# Fitting a minibinder to the sheet of a serine/threonine protein phosphatase

The binder covers a surface of a serine/threonine protein phosphatase built mainly from β-strands. Aromatic and aliphatic side chains lie across the middle, with charged residues and loops around them.

Target sequence: MQEAKNTARSLVRLGYDGLVYKTFRGHMAKERFEHEVRVLNYLQKQGCTFVPRVVETIPEDLFLVTTNCGKRVERLTEDKLRQIYAELEQYGVRHEDPYTRNVTYDLKLGRFCLIDFEFATILEQPDIGPPPPPPDPADQGPRGW

The binder has 65 residues and meets this surface with its second and third helices.

Starting binder sequence: QSRRERLRRRARRAIRILEEQGDEDAAKFRSLYERFRGNADRLEILIEFIYDFYKDDPEIQRVFQ

Structure prediction before any mutation:
Amino acid sequence: MQEAKNTARSLVRLGYDGLVYKTFRGHMAKERFEHEVRVLNYLQKQGCTFVPRVVETIPEDLFLVTTNCGKRVERLTEDKLRQIYAELEQYGVRHEDPYTRNVTYDLKLGRFCLIDFEFATILEQPDIGPPPPPPDPADQGPRGW
Amino acid sequence: QSRRERLRRRARRAIRILEEQGDEDAAKFRSLYERFRGNADRLEILIEFIYDFYKDDPEIQRVFQ
Repeated sequence: MQEAKNTARSLVRLGYDGLVYKTFRGHMAKERFEHEVRVLNYLQKQGCTFVPRVVETIPEDLFLVTTNCGKRVERLTEDKLRQIYAELEQYGVRHEDPYTRNVTYDLKLGRFCLIDFEFATILEQPDIGPPPPPPDPADQGPRGW
Repeated sequence: QSRRERLRRRARRAIRILEEQGDEDAAKFRSLYERFRGNADRLEILIEFIYDFYKDDPEIQRVFQ
């Protein structure tokens, strides 16, 4: 069973069907849910293959089902982080939380992937979405820009 | 008893406890239950959300023992 992500903002579990199940809670939960769905749908339309794809939503319950992008990586060099987040920007999205914790490795795709788009910026629509939270001191690792 | 029916009973019991406690997320878990009750794998996900989020609530944790 995949390790659960239990935060003040979300609950996340890997299902037996191989899909990721996420529910949003806490501050601005509705806005964060809507924006993550919006960004993921935008990236899918742009042809980005290294992010989760939306499989199902239940907006009334802020509930999201996506494809699995593999396990979180423990460590990456600053150069690798910069490269991955810069590649995302080629698809018109800046992640806004560019840390190692949001990087996974998908064995089937054979590459690093990015997750957690609730605060991302769609560059051609920069005013849409909730403001990112201030940096958490416990999350002060290498920044990928 | 089927796996689905066992999971339904455990989910309902946990959700009733949350409702009796006046927990702010109880209505959300009840709504998810009504959507998931026909699917054992989704019921498992719901149960895992509740188990993990209320890990410090011994009344809830006893439901899953």

Every structure here, like every verdict on binding, is computed rather than measured. Each mutant is made from the working design, the best so far, and compared with it.

## The acidic edge and the hydrophobic centre

Problem 1. Is binding predicted to survive R35E/R42I intact?

Solution. No, it weakens greatly in the prediction. Binder Arg35, on helix 2, lies against target Ile58 and forms salt bridges with target Glu60 and Asp61. Binder Arg42, on helix 3, touches target Tyr21 and pairs with target Glu56. The mutant cannot be placed reliably, plausibly because glutamate faces like charges and isoleucine cannot form a salt bridge. The starting sequence remains the working design.

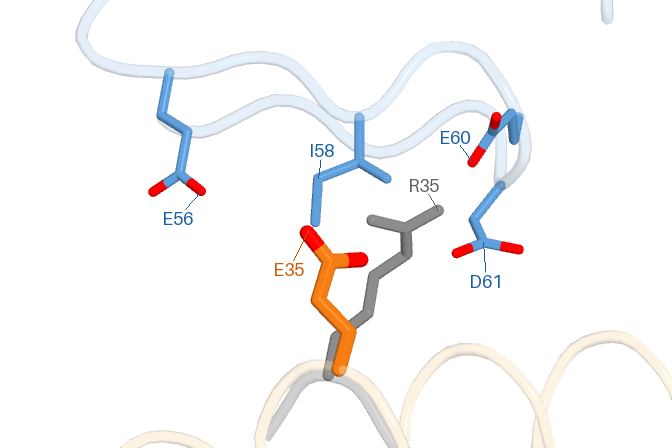
R35E is overlaid on the earlier pose, with the old side chain gray, the new one orange, and target Glu56, Ile58, Glu60 and Asp61 blue. Here and below, any dashes link polar atoms that lie close in one sampled model; some don't hold up in repeat predictions, and the text doesn't count them.

Problem 2. Is F49V/D52E bad news for binding?

Solution. Yes, predicted binding suffers badly. Binder Phe49 reaches from helix 3 to target Leu11, Val12, Arg13, Tyr21, Thr23 and Phe63, while binder Asp52 pairs with target Arg13. No dependable complex emerges. Glutamate preserves the charge, so the likelier culprit is valine, which may be too small to cover this patch. Neither edit is kept.

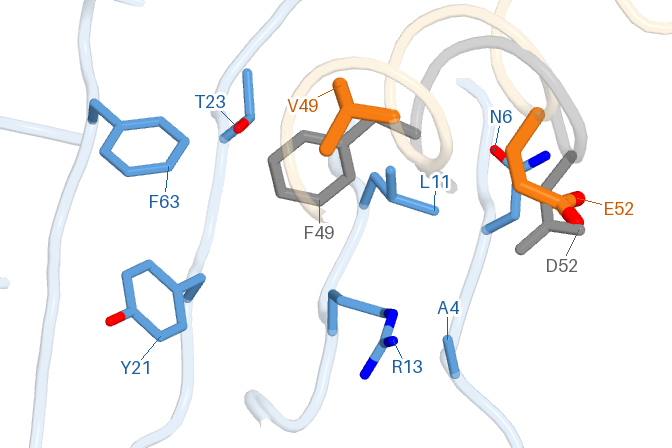
F49V/D52E is shown with target Asn6, Leu11, Arg13, Tyr21, Thr23 and Phe63.

Problem 3. What is the binding outcome of R35W/R42L?

Solution. A large predicted reduction. Both binder arginines give way to uncharged, hydrophobic residues, and the binder's placement becomes uncertain. Nonpolar bulk probably cannot replace their salt bridges to target Glu56, Glu60 and Asp61. The arginines stay.

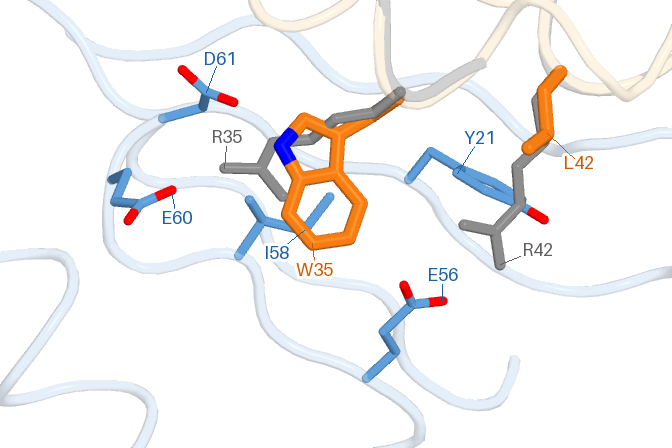
R35W/R42L is overlaid on the earlier pose beside target Tyr21, Glu56, Ile58, Glu60 and Asp61.

## The contact faces of the two helices

Problem 4. Is D25Y/I45L expected to enhance or reduce affinity?

Solution. It is expected to reduce it sharply. Binder Asp25, on helix 2, pairs with target Arg25, and binder Ile45, on helix 3, rests on target Gly15 and Tyr21. Tyrosine removes the charge, while leucine branches differently and may sit less snugly on the sheet. Without a trustworthy structure, either explanation remains possible. The mutant is dropped.

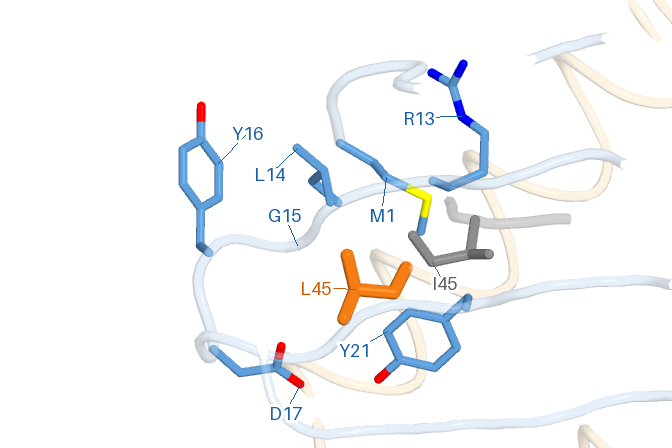
I45L appears with target Arg13, Gly15, Tyr16 and Tyr21.

Problem 5. Is binding lost with E24A/L32Y?

Solution. Yes, modelled binding declines steeply, and no clear docking arrangement remains. Binder Glu24, in a loop, has no steady partner, whereas binder Leu32, on helix 2, fits against target Asp61 and Phe63. That points tentatively to the tyrosine, whose ring and hydroxyl may crowd the site. The working design is unchanged.

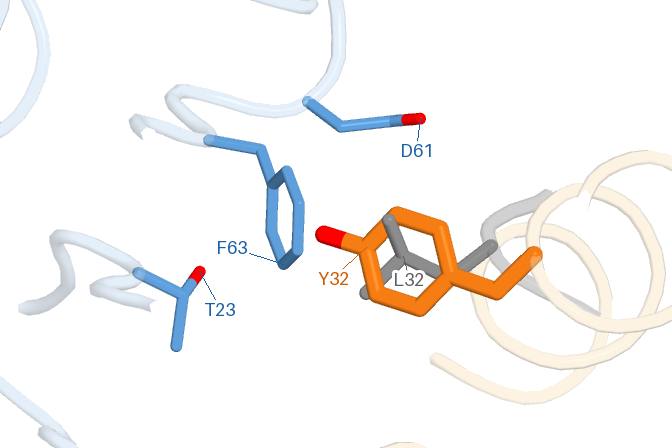
L32Y is shown beside target Thr23, Asp61 and Phe63.

Problem 6. Good or bad for binding: R35K/D52E?

Solution. Good, by a wide predicted margin. Binder Lys35 keeps the arginine's contact with target Ile58 and its salt bridges to target Glu60 and Asp61. Binder Glu52 trades the aspartate's bridge to target Arg13 for a backbone hydrogen bond to target Asn6 and packing against target Leu11.

Both charges survive while their geometry changes. Lysine's compact charged tip may suit the acidic loop, and glutamate's extra methylene may help it reach the leucine, but neither edit can be credited alone. D52E also appeared beside F49V, which deepens the suspicion of that valine. This mutant becomes the working design.

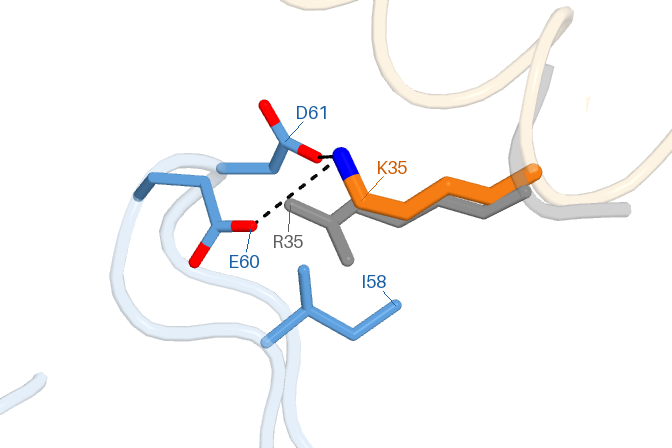
R35K is drawn with target Ile58, Glu60 and Asp61.

Problem 7. Is binding predicted to survive F49W/F53L intact?

Solution. Yes, and the prediction improves greatly. Binder Trp49 retains target Leu11, Tyr21, Lys22, Thr23 and Phe63 as neighbours, giving up Val12 and Arg13. One turn along helix 3, binder Phe53 touches target Leu11, Thr23 and Arg25 and shares a backbone hydrogen bond with target Asn6. Its replacement, leucine, lies against target Asn6, Leu11 and Arg25.

Elsewhere, binder Glu24 gains a salt bridge to target Arg25, and binder Phe29 and Arg42 settle against target Leu11 and Tyr21, respectively. Binder Lys28, Phe36 and Glu52 lose their respective packing against target Asp61, Ile58 and Leu11. The broader indole may cover the sheet better while the smaller leucine lets the helices settle. Both edits join the working design.

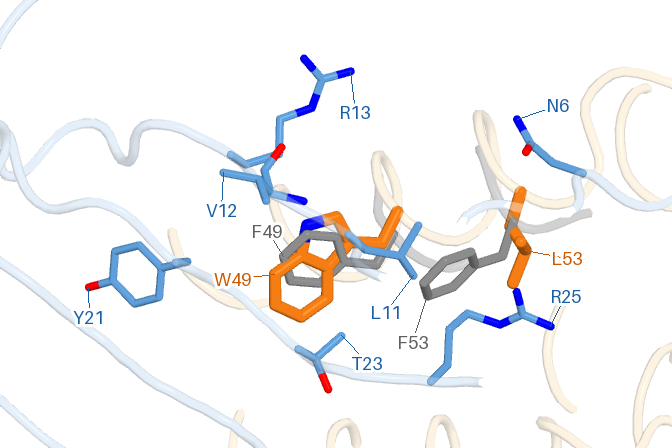
F49W/F53L is shown among target Asn6, Leu11, Val12, Arg13, Tyr21, Thr23 and Arg25.

## The packed surface and its borders

Problem 8. Is L32F/D41E bad news for binding?

Solution. Yes, computed binding suffers severely, leaving no credible pose. Binder Leu32 adjoins target Asp61 and Phe63, and binder Asp41, on helix 3, leans on target Tyr16. Another aromatic ring at position 32 fares poorly, suggesting limited room, though the longer acid at 41 could contribute. Both edits are discarded.

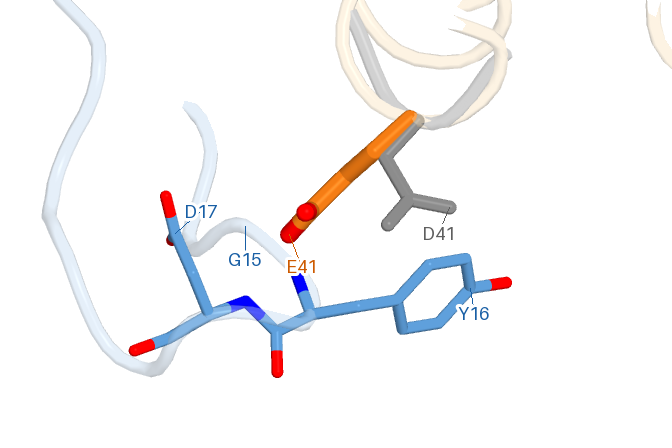
D41E is overlaid on the earlier pose near target Gly15, Tyr16 and Asp17.

Problem 9. What is the binding outcome of F36D/L53R?

Solution. A large reduction is predicted. Binder Phe36, on helix 2, contacts target Phe63, and binder Leu53 contacts target Asn6, Leu11 and Arg25. Both edits put charge where nonpolar side chains pack, which probably carries a desolvation cost, and target Arg25 may repel the new arginine. The mutant's structure is too uncertain to confirm this, and the working design stands.

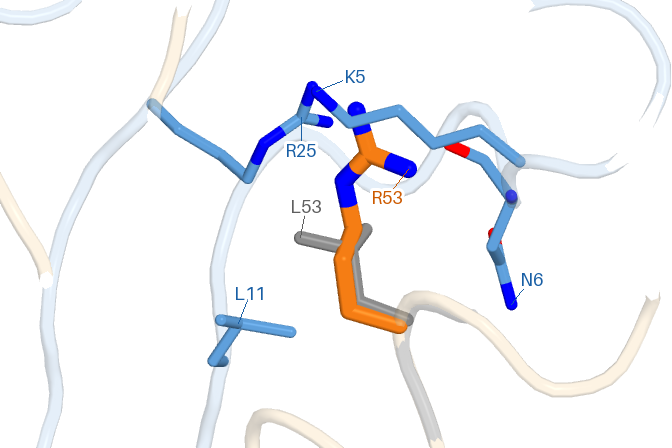
L53R is overlaid on the earlier pose with target Lys5, Asn6, Leu11 and Arg25.

Problem 10. Is W49M/Y54W expected to enhance or reduce affinity?

Solution. It is expected to reduce it greatly. Binder Met49 reaches all the tryptophan's partners and adds target Arg13. On the same helix, binder Tyr54 rests on target Lys5, but Trp54 only grazes target Arg25.

The binder loses its contacts from Glu24 to target Arg25, Phe29 to target Leu11 and Arg42 to target Tyr21, while gaining packing against target Gly15, Ile58 and Asp61. A flexible methionine may touch the same residues without matching a rigid ring's fit, although the edit at 54 could matter as much. Neither is retained.

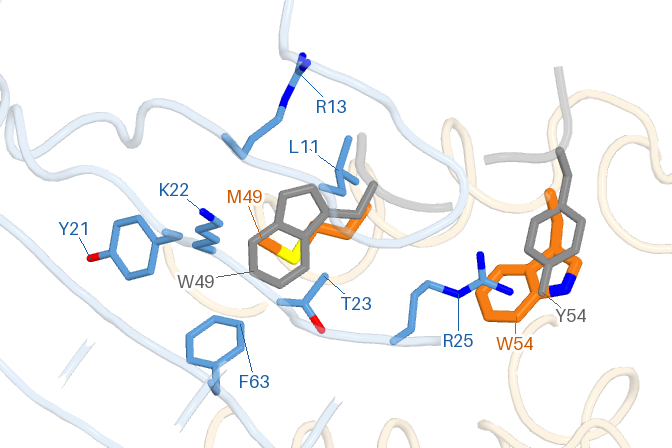
W49M/Y54W appears with target Leu11, Arg13, Tyr21, Thr23, Arg25 and Phe63.

Problem 11. Is binding lost with D23L/I45A?

Solution. Yes, predicted binding falls sharply, with no settled placement. Binder Asp23, in the loop before helix 2, forms a salt bridge with target Lys5, and binder Ile45 touches target Tyr21. Leucine cannot make that bridge, and alanine probably leaves a gap over the ring. The mutant is set aside.

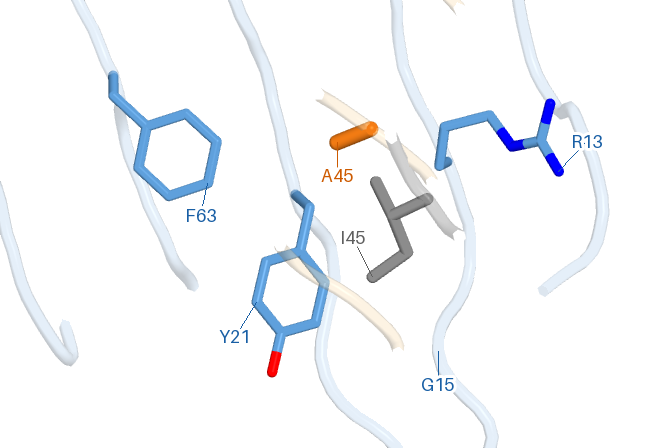
I45A is shown with target Arg13, Gly15, Tyr21 and Phe63.

Problem 12. Good or bad for binding: Q21K/L32K?

Solution. Very bad, according to the prediction, which finds no reliable complex. Binder Gln21, on helix 1, merely brushes target Met1, so suspicion falls on position 32. Lysine there might seem a partner for target Asp61, but it probably serves target Phe63 poorly compared with leucine. Neither edit carries forward.

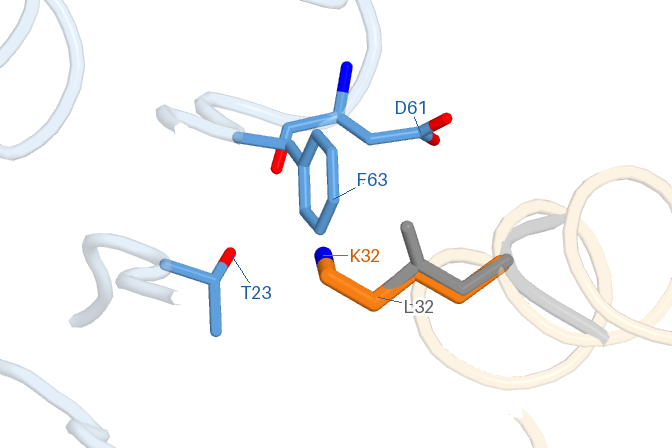
L32K is overlaid on the earlier pose beside target Thr23, Asp61 and Phe63.

Problem 13. Is binding predicted to survive L32N/D41R intact?

Solution. No, it is predicted to weaken drastically, and the pose is unresolved. Asparagine puts a polar amide where binder Leu32 meets target Phe63, while arginine adds bulk and reverses the charge beside target Tyr16. Together, the mutants at position 32 suggest that both leucine's shape and its nonpolar character matter. The working design is retained.

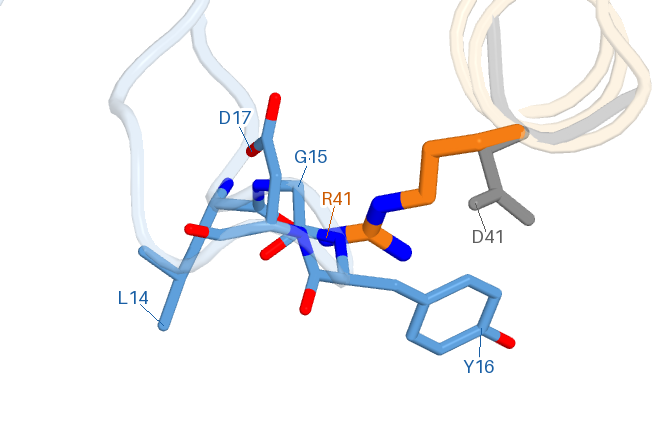
D41R is overlaid on the earlier pose near target Leu14, Gly15, Tyr16 and Asp17.

## The basic edge and the adjoining strands

Problem 14. Is D23G/L53F bad news for binding?

Solution. Yes, modelled binding suffers, though less dramatically. Binder Gly23 loses the aspartate's bridge to target Lys5. Binder Phe53 still meets target Leu11 and Arg25 but lacks leucine's contact with target Asn6. Binder Lys28 gains packing against target Asp61, apparently too little to offset a looser hold on the target's N-terminal loop. Binder Asp23 and Leu53 stay.

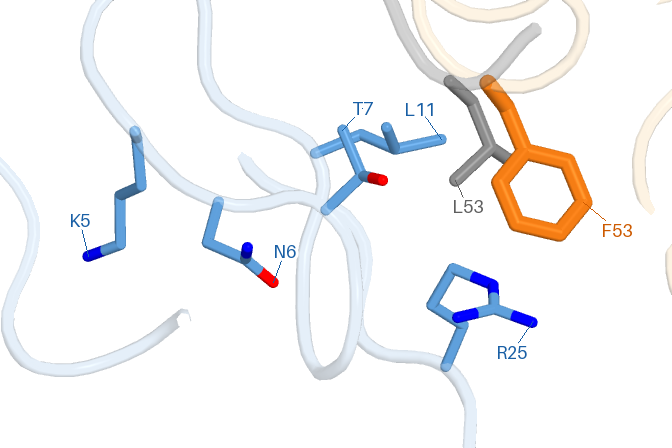
L53F is drawn with target Lys5, Asn6, Thr7, Leu11 and Arg25.

Problem 15. What is the binding outcome of K28A/W49Y?

Solution. A large computed reduction, with no convincing pose. Binder Lys28, on helix 2, hydrogen-bonds to target Thr23 and the backbones of target Phe24 and Asp61, which alanine's side chain cannot do. Binder Tyr49 remains aromatic but is smaller than tryptophan and may bury a hydroxyl near target Leu11 or Phe63. Either edit could be responsible, and neither is kept.

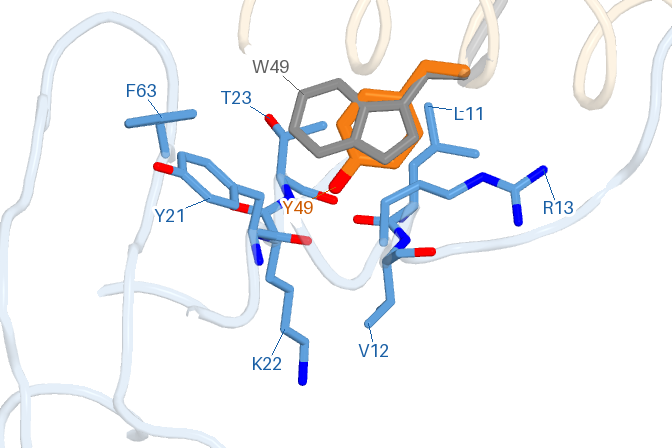
W49Y is overlaid on the earlier pose among target Leu11, Arg13, Tyr21, Thr23 and Phe63.

Problem 16. Is D23N/I45V expected to enhance or reduce affinity?

Solution. It is expected to reduce it strongly. Binder Asn23 resembles aspartate in shape but lacks its charge and has no lasting contact with the target. The neighbouring bridge from binder Glu24 to target Arg25 also disappears. Binder Val45 keeps target Tyr21 and adds target Arg13, so the contacts point toward the lost charge pairs, though valine's smaller size may also count. The working design stays as it is.

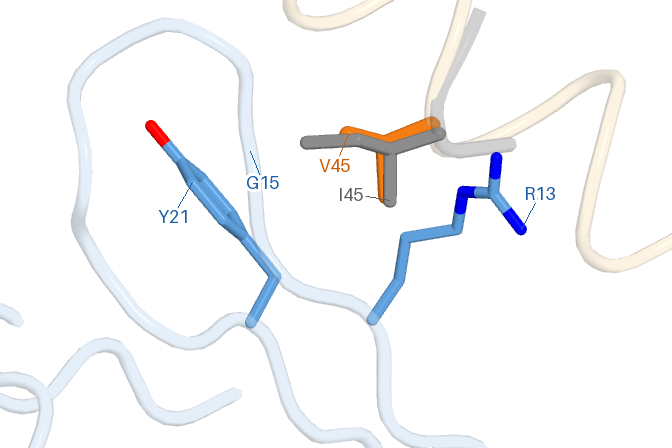
I45V is shown with target Arg13, Gly15 and Tyr21.

## The whole interface

The best design carries R35K/F49W/D52E/F53L and is predicted to bind far better than the start, with a confidently modelled interface.

Final binder sequence: QSRRERLRRRARRAIRILEEQGDEDAAKFRSLYEKFRGNADRLEILIEWIYELYKDDPEIQRVFQ

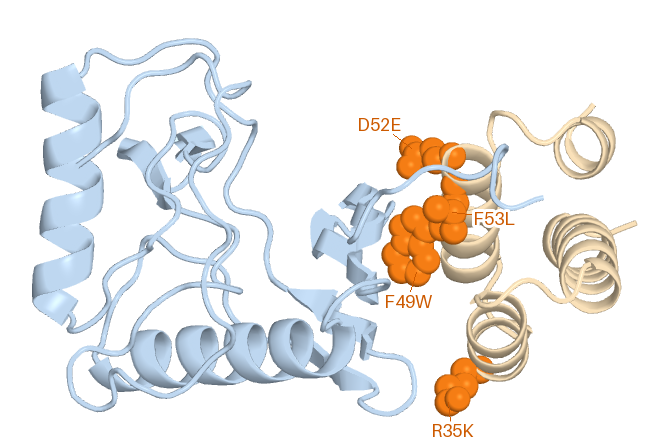
The final complex shows the target in pale blue and the binder in pale orange, with side chains that differ from the start as orange spheres.

Because the edits come in pairs, preferences at single positions remain inferences. At the centre, the predictions favor a broad aromatic, binder Trp49, over target Leu11, Tyr21, Thr23 and Phe63, paired with the smaller binder Leu53. Binder Leu32 and Phe36 supply nonpolar packing against target Phe63, as binder Ile45 does against target Tyr21.

Around that centre, they favor complementary charge. Binder Lys35 and Arg42 face target Glu56, Glu60 and Asp61, and binder Lys28 donates hydrogen bonds. Binder Asp23, Glu24 and Asp25 face target Lys5 and Arg25, while binder Glu48 and Glu52 both pair with target Arg13 in the final model.

The predictions disfavor removing or reversing the charges at binder positions 23, 25, 28, 35 and 42, shrinking 45 or 49, placing aromatic or polar residues at 32, and introducing charge at 36 or 53.